# Mutating a nanobody against a STAS/SEC14 domain-containing protein

Target, a STAS/SEC14 domain-containing protein from Marinilabiliales bacterium: MIEKRKDEFGEYLFVKSNSMVNIEDMIAGIQYLENDNSLPRKLRIIEDARSAEVNFSPIDTSELSEHMHKVALKYDYIKHAVIHSNPRNTAMAMLVQKNKKDQNYFLEVFSTFEGAIHWLKNS

Starting nanobody binder, numbered sequentially along its chain: QVQLQESGGGLVQAGGSLRLSCAVSGITRKMYLMYWYRQAPGKQRELVAIIVGRVITIYADSAKGRFTISRDNTKNTVYLQMDNLKPEDTAVYYCNANKDDGQYWGQGTQVTVSS

Modelled complex:
């Protein structure tokens, strides 16, 4: 589920993932950001993945990083907070975070919604 | 070389249901992002629904609560289930894929809702 939401700082995206998430799902999400012309150039995303199961390998992170780089060229920056609830999914998200090459795509991993929101508001 | 083929359109009475199908063929195995659009006579093409990956969906306001987009990756097919159809849903419905190498469109399928 993807929703456009608004707070005191403007529009942001809320994403909720409730099923198995593979590399195809992640690439499709990035392509949606590339194709939607109504999003702010200072893009904030909160992704609640606590009910999701991440199913991809470290090899897939190179392909994902390439798509993240391409989408970042469209925006001034992207702040993407991802919320995971288990150690394996958290470790995989941190591997994606470490393998990205782009300076304008800020990906951060959190265990709580409150931490993610605090980060999105204070940077 | 990707080809999209819509089917399932037809004539239905108001309050009825139809399921549209979009069969995907060609050399590309992965269609991550798929759209349904519609175009009524004399109007611009408008977005109806988006499927992002396997399960994430986005709907236009006119479709929310009545239409459901889904996919079956084993059949390389995207569906649009349309319930509680209204005369204003009368249009040609198109599926669309947007990929790195361009946009792909089907030929469209006519949906006609009679009162």
């Amino acid at each position: 589920m993807i929703e456009k939401r608004k707070d005191e700082f403007g529009e942001y995206l809320f994403v909720k993932s409730n099923s198995m998430v593979n590399i195809e799902d992640m690439i499709a999400g990035i392509q949606y950001l590339e194709n939607d012309n109504s999003l702010p150039r200072k893009l904030r995303i909160i992704e609640d993945a606590r009910s999701a199961e991440v199913n991809f390998s470290p090899i897939d992170t190179s392909e994902l990083s390439e798509h993240m780089h391409k989408v970042a060229l469209k925006y001034d920056y992207i702040k993407h907070a991802v919320i995971h609830s288990n150690p394996r999914n958290t470790a995989m998200a941190m591997l994606v975070q470490k393998n990205k090459k782009d300076q304008n795509y800020f990906l951060e991993v959190f265990s709580t919604f409150e931490g993610a929101i605090h980060w999105l508001k204070n940077s | 070389q990707v080809q999209l083929q819509e089917s399932g359109g037809g004539l239905v009475q108001a309050g009825g249901s139809l399921r549209l199908s979009c069969a995907v063929s060609g050399i590309t195995r992965k269609m991550y992002l798929m759209y349904w659009y519609r175009q009524a006579p004399g109007k611009q093409r408008e977005l109806v629904a988006i499927i992002v990956g396997r399960v994430i969906t986005i709907y236009a306001d006119s479709a929310k609560g009545r239409f459901t987009i889904s996919r079956d990756n084993t059949k390389n097919t995207v569906y649009l289930q349309m319930d509680n159809l209204k005369p204003e849903d009368t249009a040609v419905y198109y599926c669309n894929a947007n990929k790195d190498d361009g946009q792909y469109w089907g030929q469209g399928t006519q949906v006609t809702v009679s009162s």

All structures and binding effects described here were computed, not measured.

## Step 1: Val55→Ser and Asn98→Lys

When Val55→Ser and Asn98→Lys were introduced into the starting binder, predicted binding improved. In the binder's CDR2 loop, Ser55 only grazed target Ser19, as valine had. In CDR3, Lys98 rested against target Asn35, as asparagine had. Position 55 became polar and position 98 charged, but the unchanged contacts did not explain the gain. This variant became the working design.

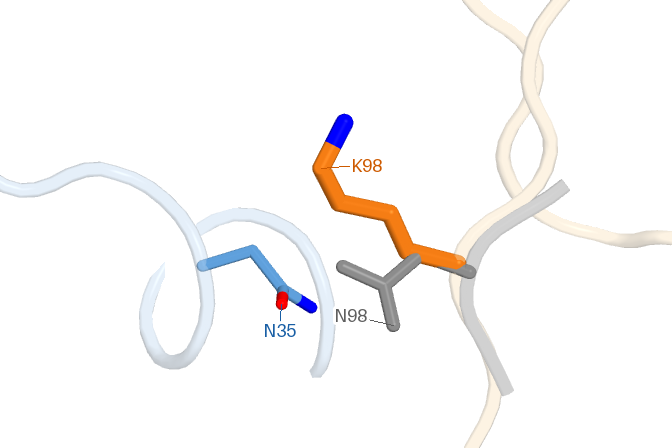
Asn98→Lys beside target Asn35, with the old side chain in gray, the new one in orange and the target in blue. Throughout, dashed lines are the polar contacts of just the one model drawn; the description keeps to bonds found in a majority of the models.

## Step 2: Ile58→Leu

The Ile58→Leu variant was predicted to be a better binder than the working design. Both side chains lay against target Ile2 and Tyr32, but neighboring binder Thr57 gained a backbone-to-backbone hydrogen bond with target Ile2. Leucine branches farther from the backbone, which may have let CDR2 settle against that target strand. The mutation was kept.

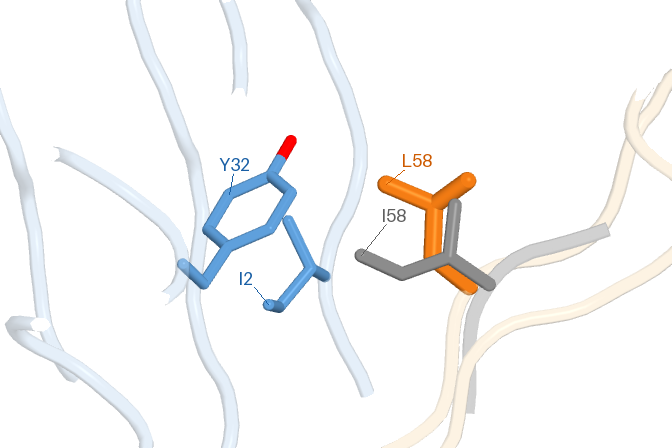
Ile58→Leu with target Ile2 and Tyr32.

## Step 3: Arg54→Lys and Ser55→Thr

The computed effect of Arg54→Lys with Ser55→Thr was unfavorable for binding. Lys54 retained arginine's salt bridge and backbone hydrogen bond to target Asp25 and added packing there, while packing against target Met20 gave way to a hydrogen bond with its backbone. Thr55 preserved the hydrogen bond that Ser55 by now made to target Ser19. These contacts offered no clear reason for the decline, and both mutations were dropped.

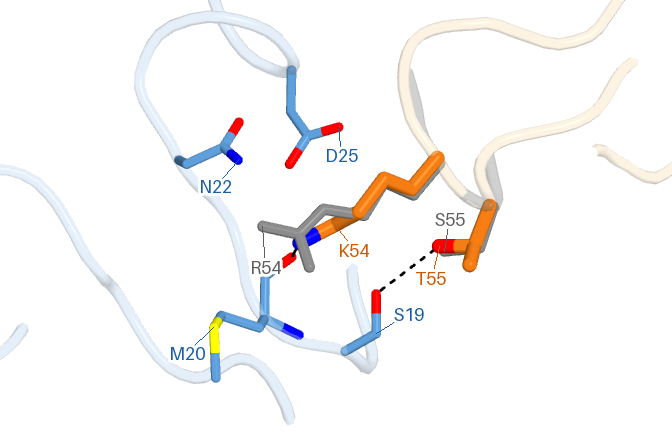
Arg54→Lys and Ser55→Thr with target Ser19, Met20 and Asp25.

## Step 4: Tyr32→Asn and Leu33→Val

The binder carrying Tyr32→Asn and Leu33→Val was compared with the working design, and its predicted binding was judged worse. In CDR1, Asn32 traded tyrosine's contact with target Glu24 for contacts with Ala28 and Gln31, hydrogen-bonding to the latter. Val33 kept leucine's partners, target Gln31 and Tyr32. Elsewhere, binder Arg54 lost its backbone hydrogen bond to target Asp25, and binder Leu58 left target Tyr32. The smaller side chains may have shifted how the binder sat, and neither was kept.

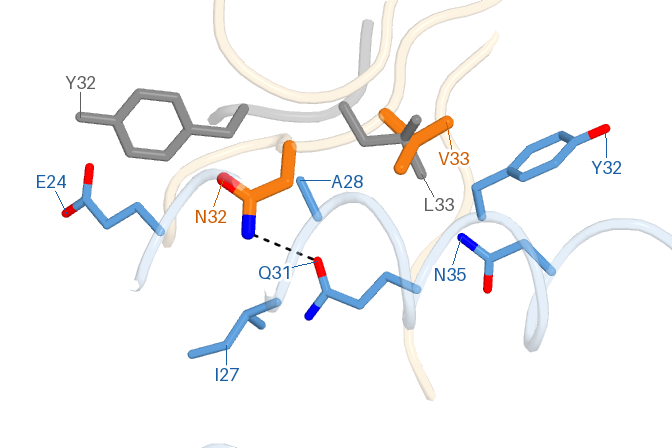
Binder Tyr32→Asn and Leu33→Val with target Glu24, Ala28, Gln31 and Tyr32.

## Step 5: Tyr32→Leu and Gly53→Arg

When Tyr32→Leu and Gly53→Arg were introduced into the working design, predicted binding was greatly weakened. Binder Tyr32 had leaned on target Glu24, and Gly53 had brushed target Asp25 and Ala28. The variant could not be placed reliably on the target, so its contacts were unknown. Arginine may have been too bulky so near the target helix, although losing the tyrosine could also have mattered. The pair was discarded.

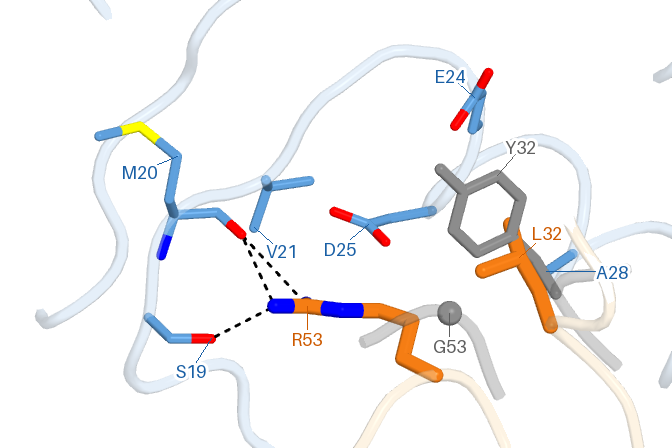
Binder Tyr32→Leu and Gly53→Arg with target Glu24, Asp25 and Ala28.

## Step 6: Val52→Tyr and Thr57→Val

In the predictions, the variant with Val52→Tyr and Thr57→Val looked like a far worse binder than the working design. Val52 had sat against target Ala28, and Thr57 had hydrogen-bonded to target Ile2, but no dependable bound arrangement emerged for their replacements. Since that bond used backbone atoms, which valine also has, crowding by the large tyrosine ring seemed the likelier cause. Neither mutation was carried forward.

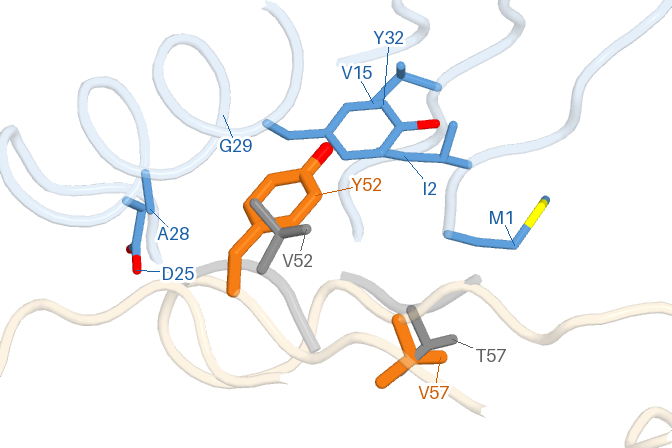
Val52→Tyr and Thr57→Val with target Ile2, Ala28 and Tyr32.

## Step 7: Leu33→Gln and Lys98→Gln

The modelled effect of Leu33→Gln with Lys98→Gln was strongly unfavorable for binding. Leu33 had nestled against target Gln31 and Tyr32, and Lys98 against target Asn35. The variant's position was too uncertain to assign new contacts. A polar amide may have suited the target's aromatic ring less well than leucine, but a positive charge was removed at the same time. The working design stayed as it was.

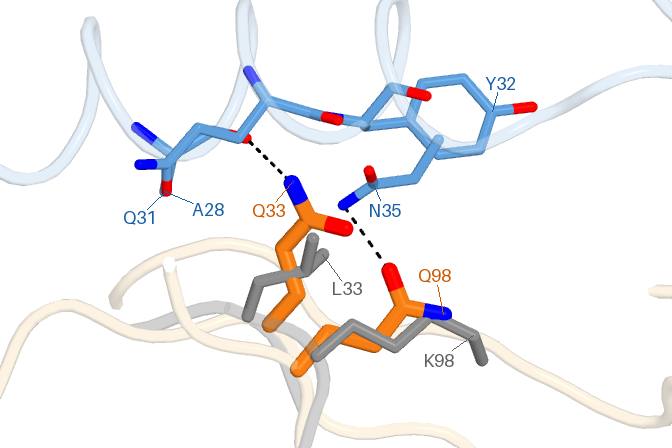
Leu33→Gln and Lys98→Gln with target Gln31, Tyr32 and Asn35.

## Step 8: Gly53→Glu and Arg54→Asn

Set against the working design, the variant with Gly53→Glu and Arg54→Asn was judged far worse in predicted binding. Gly53 had lain near target Asp25, with which Arg54 formed a salt bridge. No trustworthy placement was found for the variant. Adding a negative charge near that aspartate while removing a positive one plausibly caused repulsion, and glutamate may also have lacked room. Both mutations were dropped.

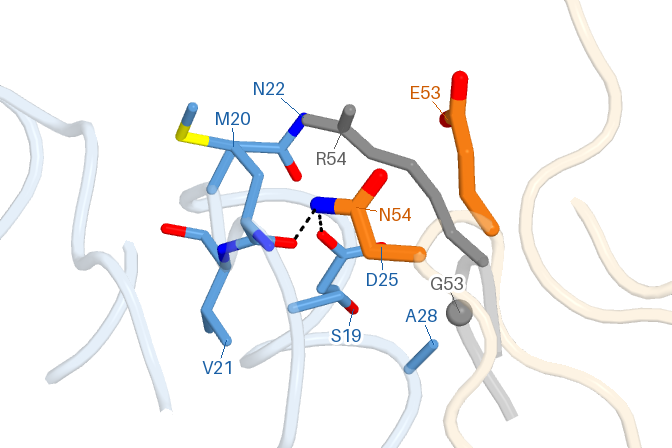
Gly53→Glu and Arg54→Asn with target Met20, Asp25 and Ala28.

## Step 9: Arg54→His and Ile56→Leu

When Arg54→His and Ile56→Leu were introduced, computed binding improved. His54 gave up arginine's salt bridge with target Asp25 and its contact with target Met20. However, it kept the backbone hydrogen bond to Asp25, and also hydrogen-bonded and packed against that residue through its side chain. Leu56 retained isoleucine's contacts with target Met1 and Ile2 and reached Val15, while binder Val52 gained contact with target Ile2.

Fuller hydrophobic packing against the target's strands may have contributed, though neither mutation was tested alone. Both entered the working design.

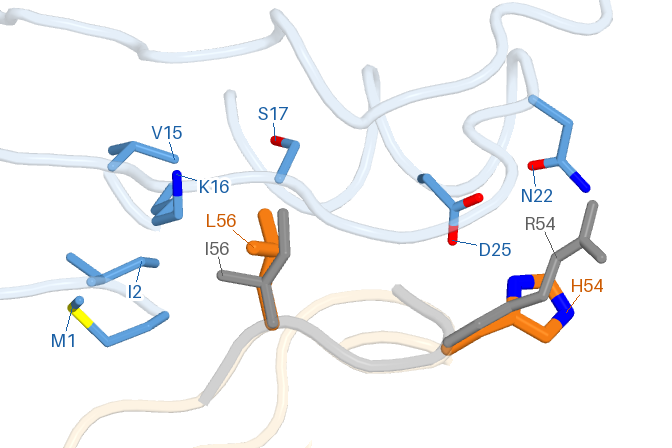
Arg54→His and Ile56→Leu with target Met1, Ile2, Val15 and Asp25.

## Step 10: Thr28→Asp and Met31→Ile

The variant with Thr28→Asp and Met31→Ile was predicted to bind neither better nor worse than the working design. These CDR1 positions made no lasting contact with the target before or after, which probably explained why changes in charge and shape mattered so little. Neither mutation was kept.

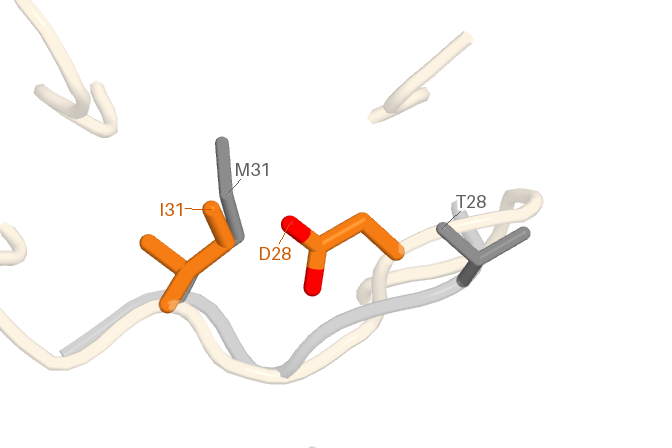
Thr28→Asp and Met31→Ile, with no target residue near enough to be drawn.

## Step 11: Asp100→Gly and Gln103→Ser

The predicted effect of Asp100→Gly with Gln103→Ser was neutral for binding. In CDR3, Asp100 had hydrogen-bonded to target Gln31, whereas glycine had no consistent partner. Binder position 103 did not engage the target in either form. The hydrogen bond appeared dispensable, and the working design was left unchanged.

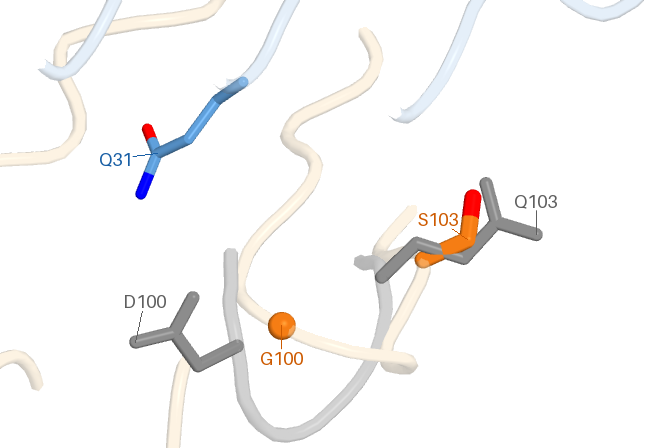
Asp100→Gly and Gln103→Ser with target Gln31.

## Step 12: Asp100→Gly

Asp100→Gly alone was compared with the working design, and its computed binding was judged equivalent. The hydrogen bond to target Gln31 was replaced by a glancing contact. Such a bond can be worth little when water can satisfy both partners, which may have been the case here. The mutation was not adopted.

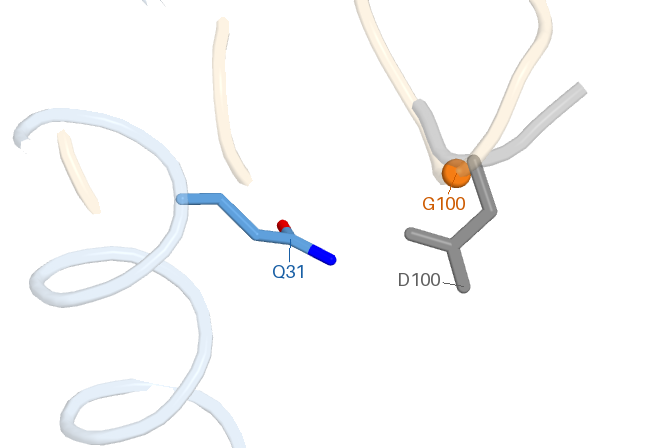
Asp100→Gly beside target Gln31.

## Step 13: Met31→Ile

When Met31→Ile was introduced alone, predicted binding was essentially unchanged. Neither side chain held a contact with the target. This made it unlikely that step 10 had hidden two opposing effects, and the binder kept Met31.

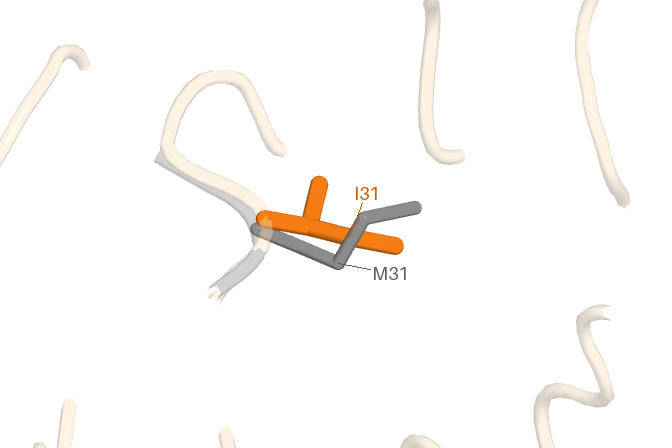
Met31→Ile, with no target residue close enough to appear.

## Step 14: Gly53→Asn and Leu58→Phe

As modelled, the variant with Gly53→Asn and Leu58→Phe looked like a much worse binder than the working design. Asn53 pressed against target Asp25, which glycine had only skimmed, and binder His54 lost its packing and backbone hydrogen bond there. Phe58 lay against target Lys4 instead of leucine's partners, Ile2 and Tyr32. Added bulk at either position could have unseated CDR2, and the pair was discarded.

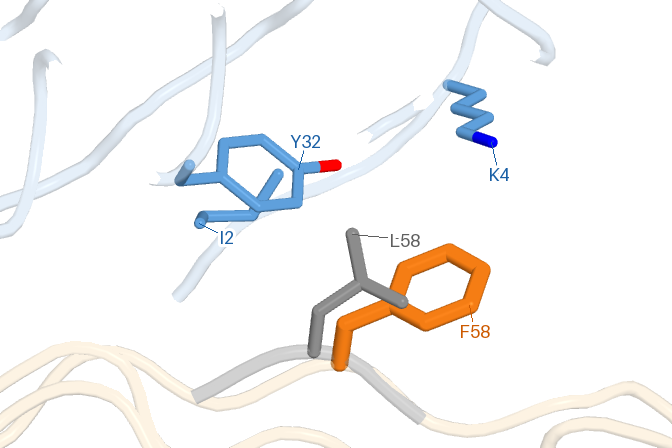
Leu58→Phe with target Ile2, Lys4 and Tyr32.

## Step 15: Thr28→Asp and Asp100→Gly

Together, Thr28→Asp and Asp100→Gly had a neutral effect on predicted binding. Binder position 28 still had no stable partner on the target, and Gly100 only brushed target Gln31 where aspartate had made a hydrogen bond. This agreed with the earlier steps at these positions, and neither mutation was retained.

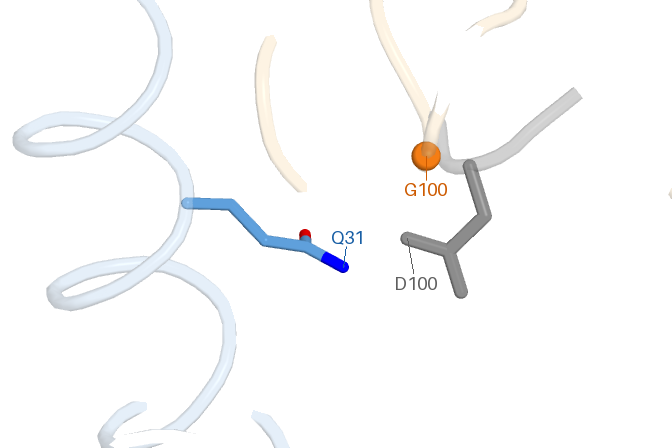
Asp100→Gly with target Gln31.

## Step 16: Tyr32→Arg and Tyr35→Pro

The binder with Tyr32→Arg and Tyr35→Pro was judged equivalent to the working design in predicted binding. Arg32 replaced tyrosine's packing against target Glu24 with a salt bridge, and also lay against target Ile27 and Ala28. Pro35 lost its predecessor's faint contacts with target Tyr32 and Asn35.

Elsewhere, binder Leu33 reached target Asn35 and binder His54 hydrogen-bonded to the backbone of target Met20, but binder Ile50 parted from target Tyr32. Gains and losses may have cancelled, and the pair was not kept.

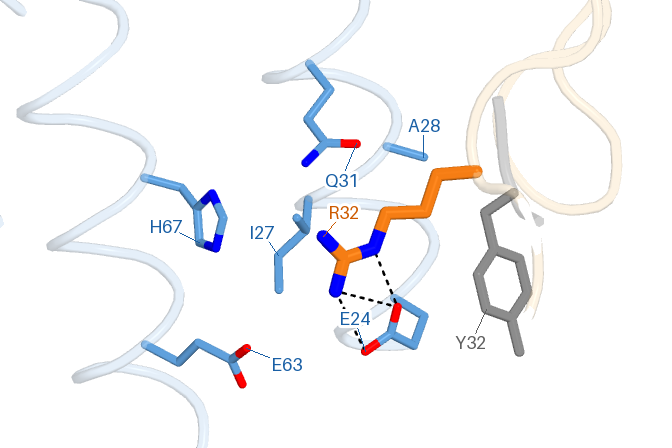
Binder Tyr32→Arg with target Glu24, Ile27 and Ala28.

## Step 17: His54→Thr and Lys98→Gln

When His54→Thr and Lys98→Gln were introduced, predicted binding weakened sharply. Thr54 preserved the hydrogen bonding to target Asp25 but lacked histidine's packing. Gln98 hydrogen-bonded to target Asn35, against which lysine had packed. Hydrogen bonds apparently did not make up for the lost packing or charge. Lys98→Gln had also featured in the large decline of step 7, but was never isolated. Both mutations were dropped.

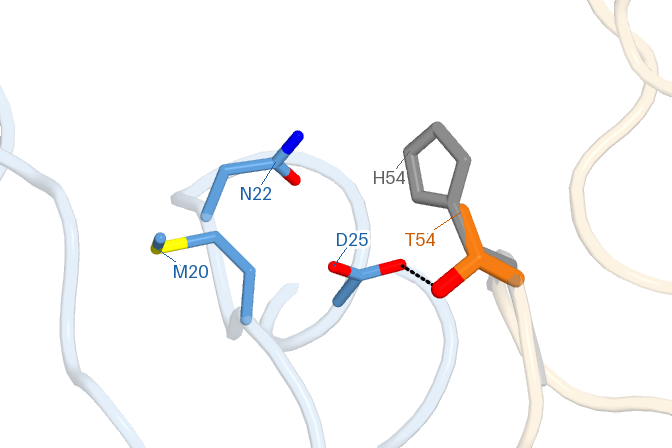
His54→Thr with target Met20, Asn22 and Asp25.

## The final design

The best design was the one from step 9, carrying Arg54→His, Val55→Ser, Ile56→Leu, Ile58→Leu and Asn98→Lys. It was predicted to bind far better than the start, with a confidently modelled interface.

Final sequence: QVQLQESGGGLVQAGGSLRLSCAVSGITRKMYLMYWYRQAPGKQRELVAIIVGHSLTLYADSAKGRFTISRDNTKNTVYLQMDNLKPEDTAVYYCNAKKDDGQYWGQGTQVTVSS

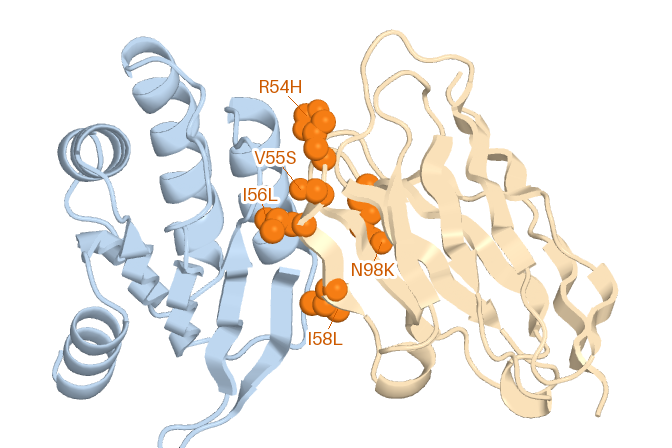
The final complex, with the target in pale blue, the binder in pale orange and side chains that differ from the start as orange spheres.

## What the target wanted from a binder

The predictions favored an interface carried mainly by CDR2, with aliphatic side chains covering target Met1, Ile2, Val15, Ala28 and Tyr32. Binder Ile50, Val52, Leu56 and Leu58 supplied these, supported by Thr57's backbone hydrogen bond to target Ile2. The polar contacts came from binder Ser55 at target Ser19 and binder His54, which both packed and hydrogen-bonded at target Asp25 without needing a salt bridge.

Along the target helix, the favored design had hydrophobic Leu33 against target Gln31 and Tyr32, and the long side chain of Lys98 against target Asn35. Binder position 32 seemed to need enough reach to meet target Glu24, as tyrosine and arginine had. Binder positions 28, 31, 100 and 103 tolerated the mutations tried.

The predictions argued against replacing binder Gly53, putting aromatic rings at 52 or 58, shortening 32 or 33, and using glutamine at 33 or 98 or lysine, asparagine or threonine at 54. Each of these warnings came from paired mutations, so the blame on any single residue remained an inference.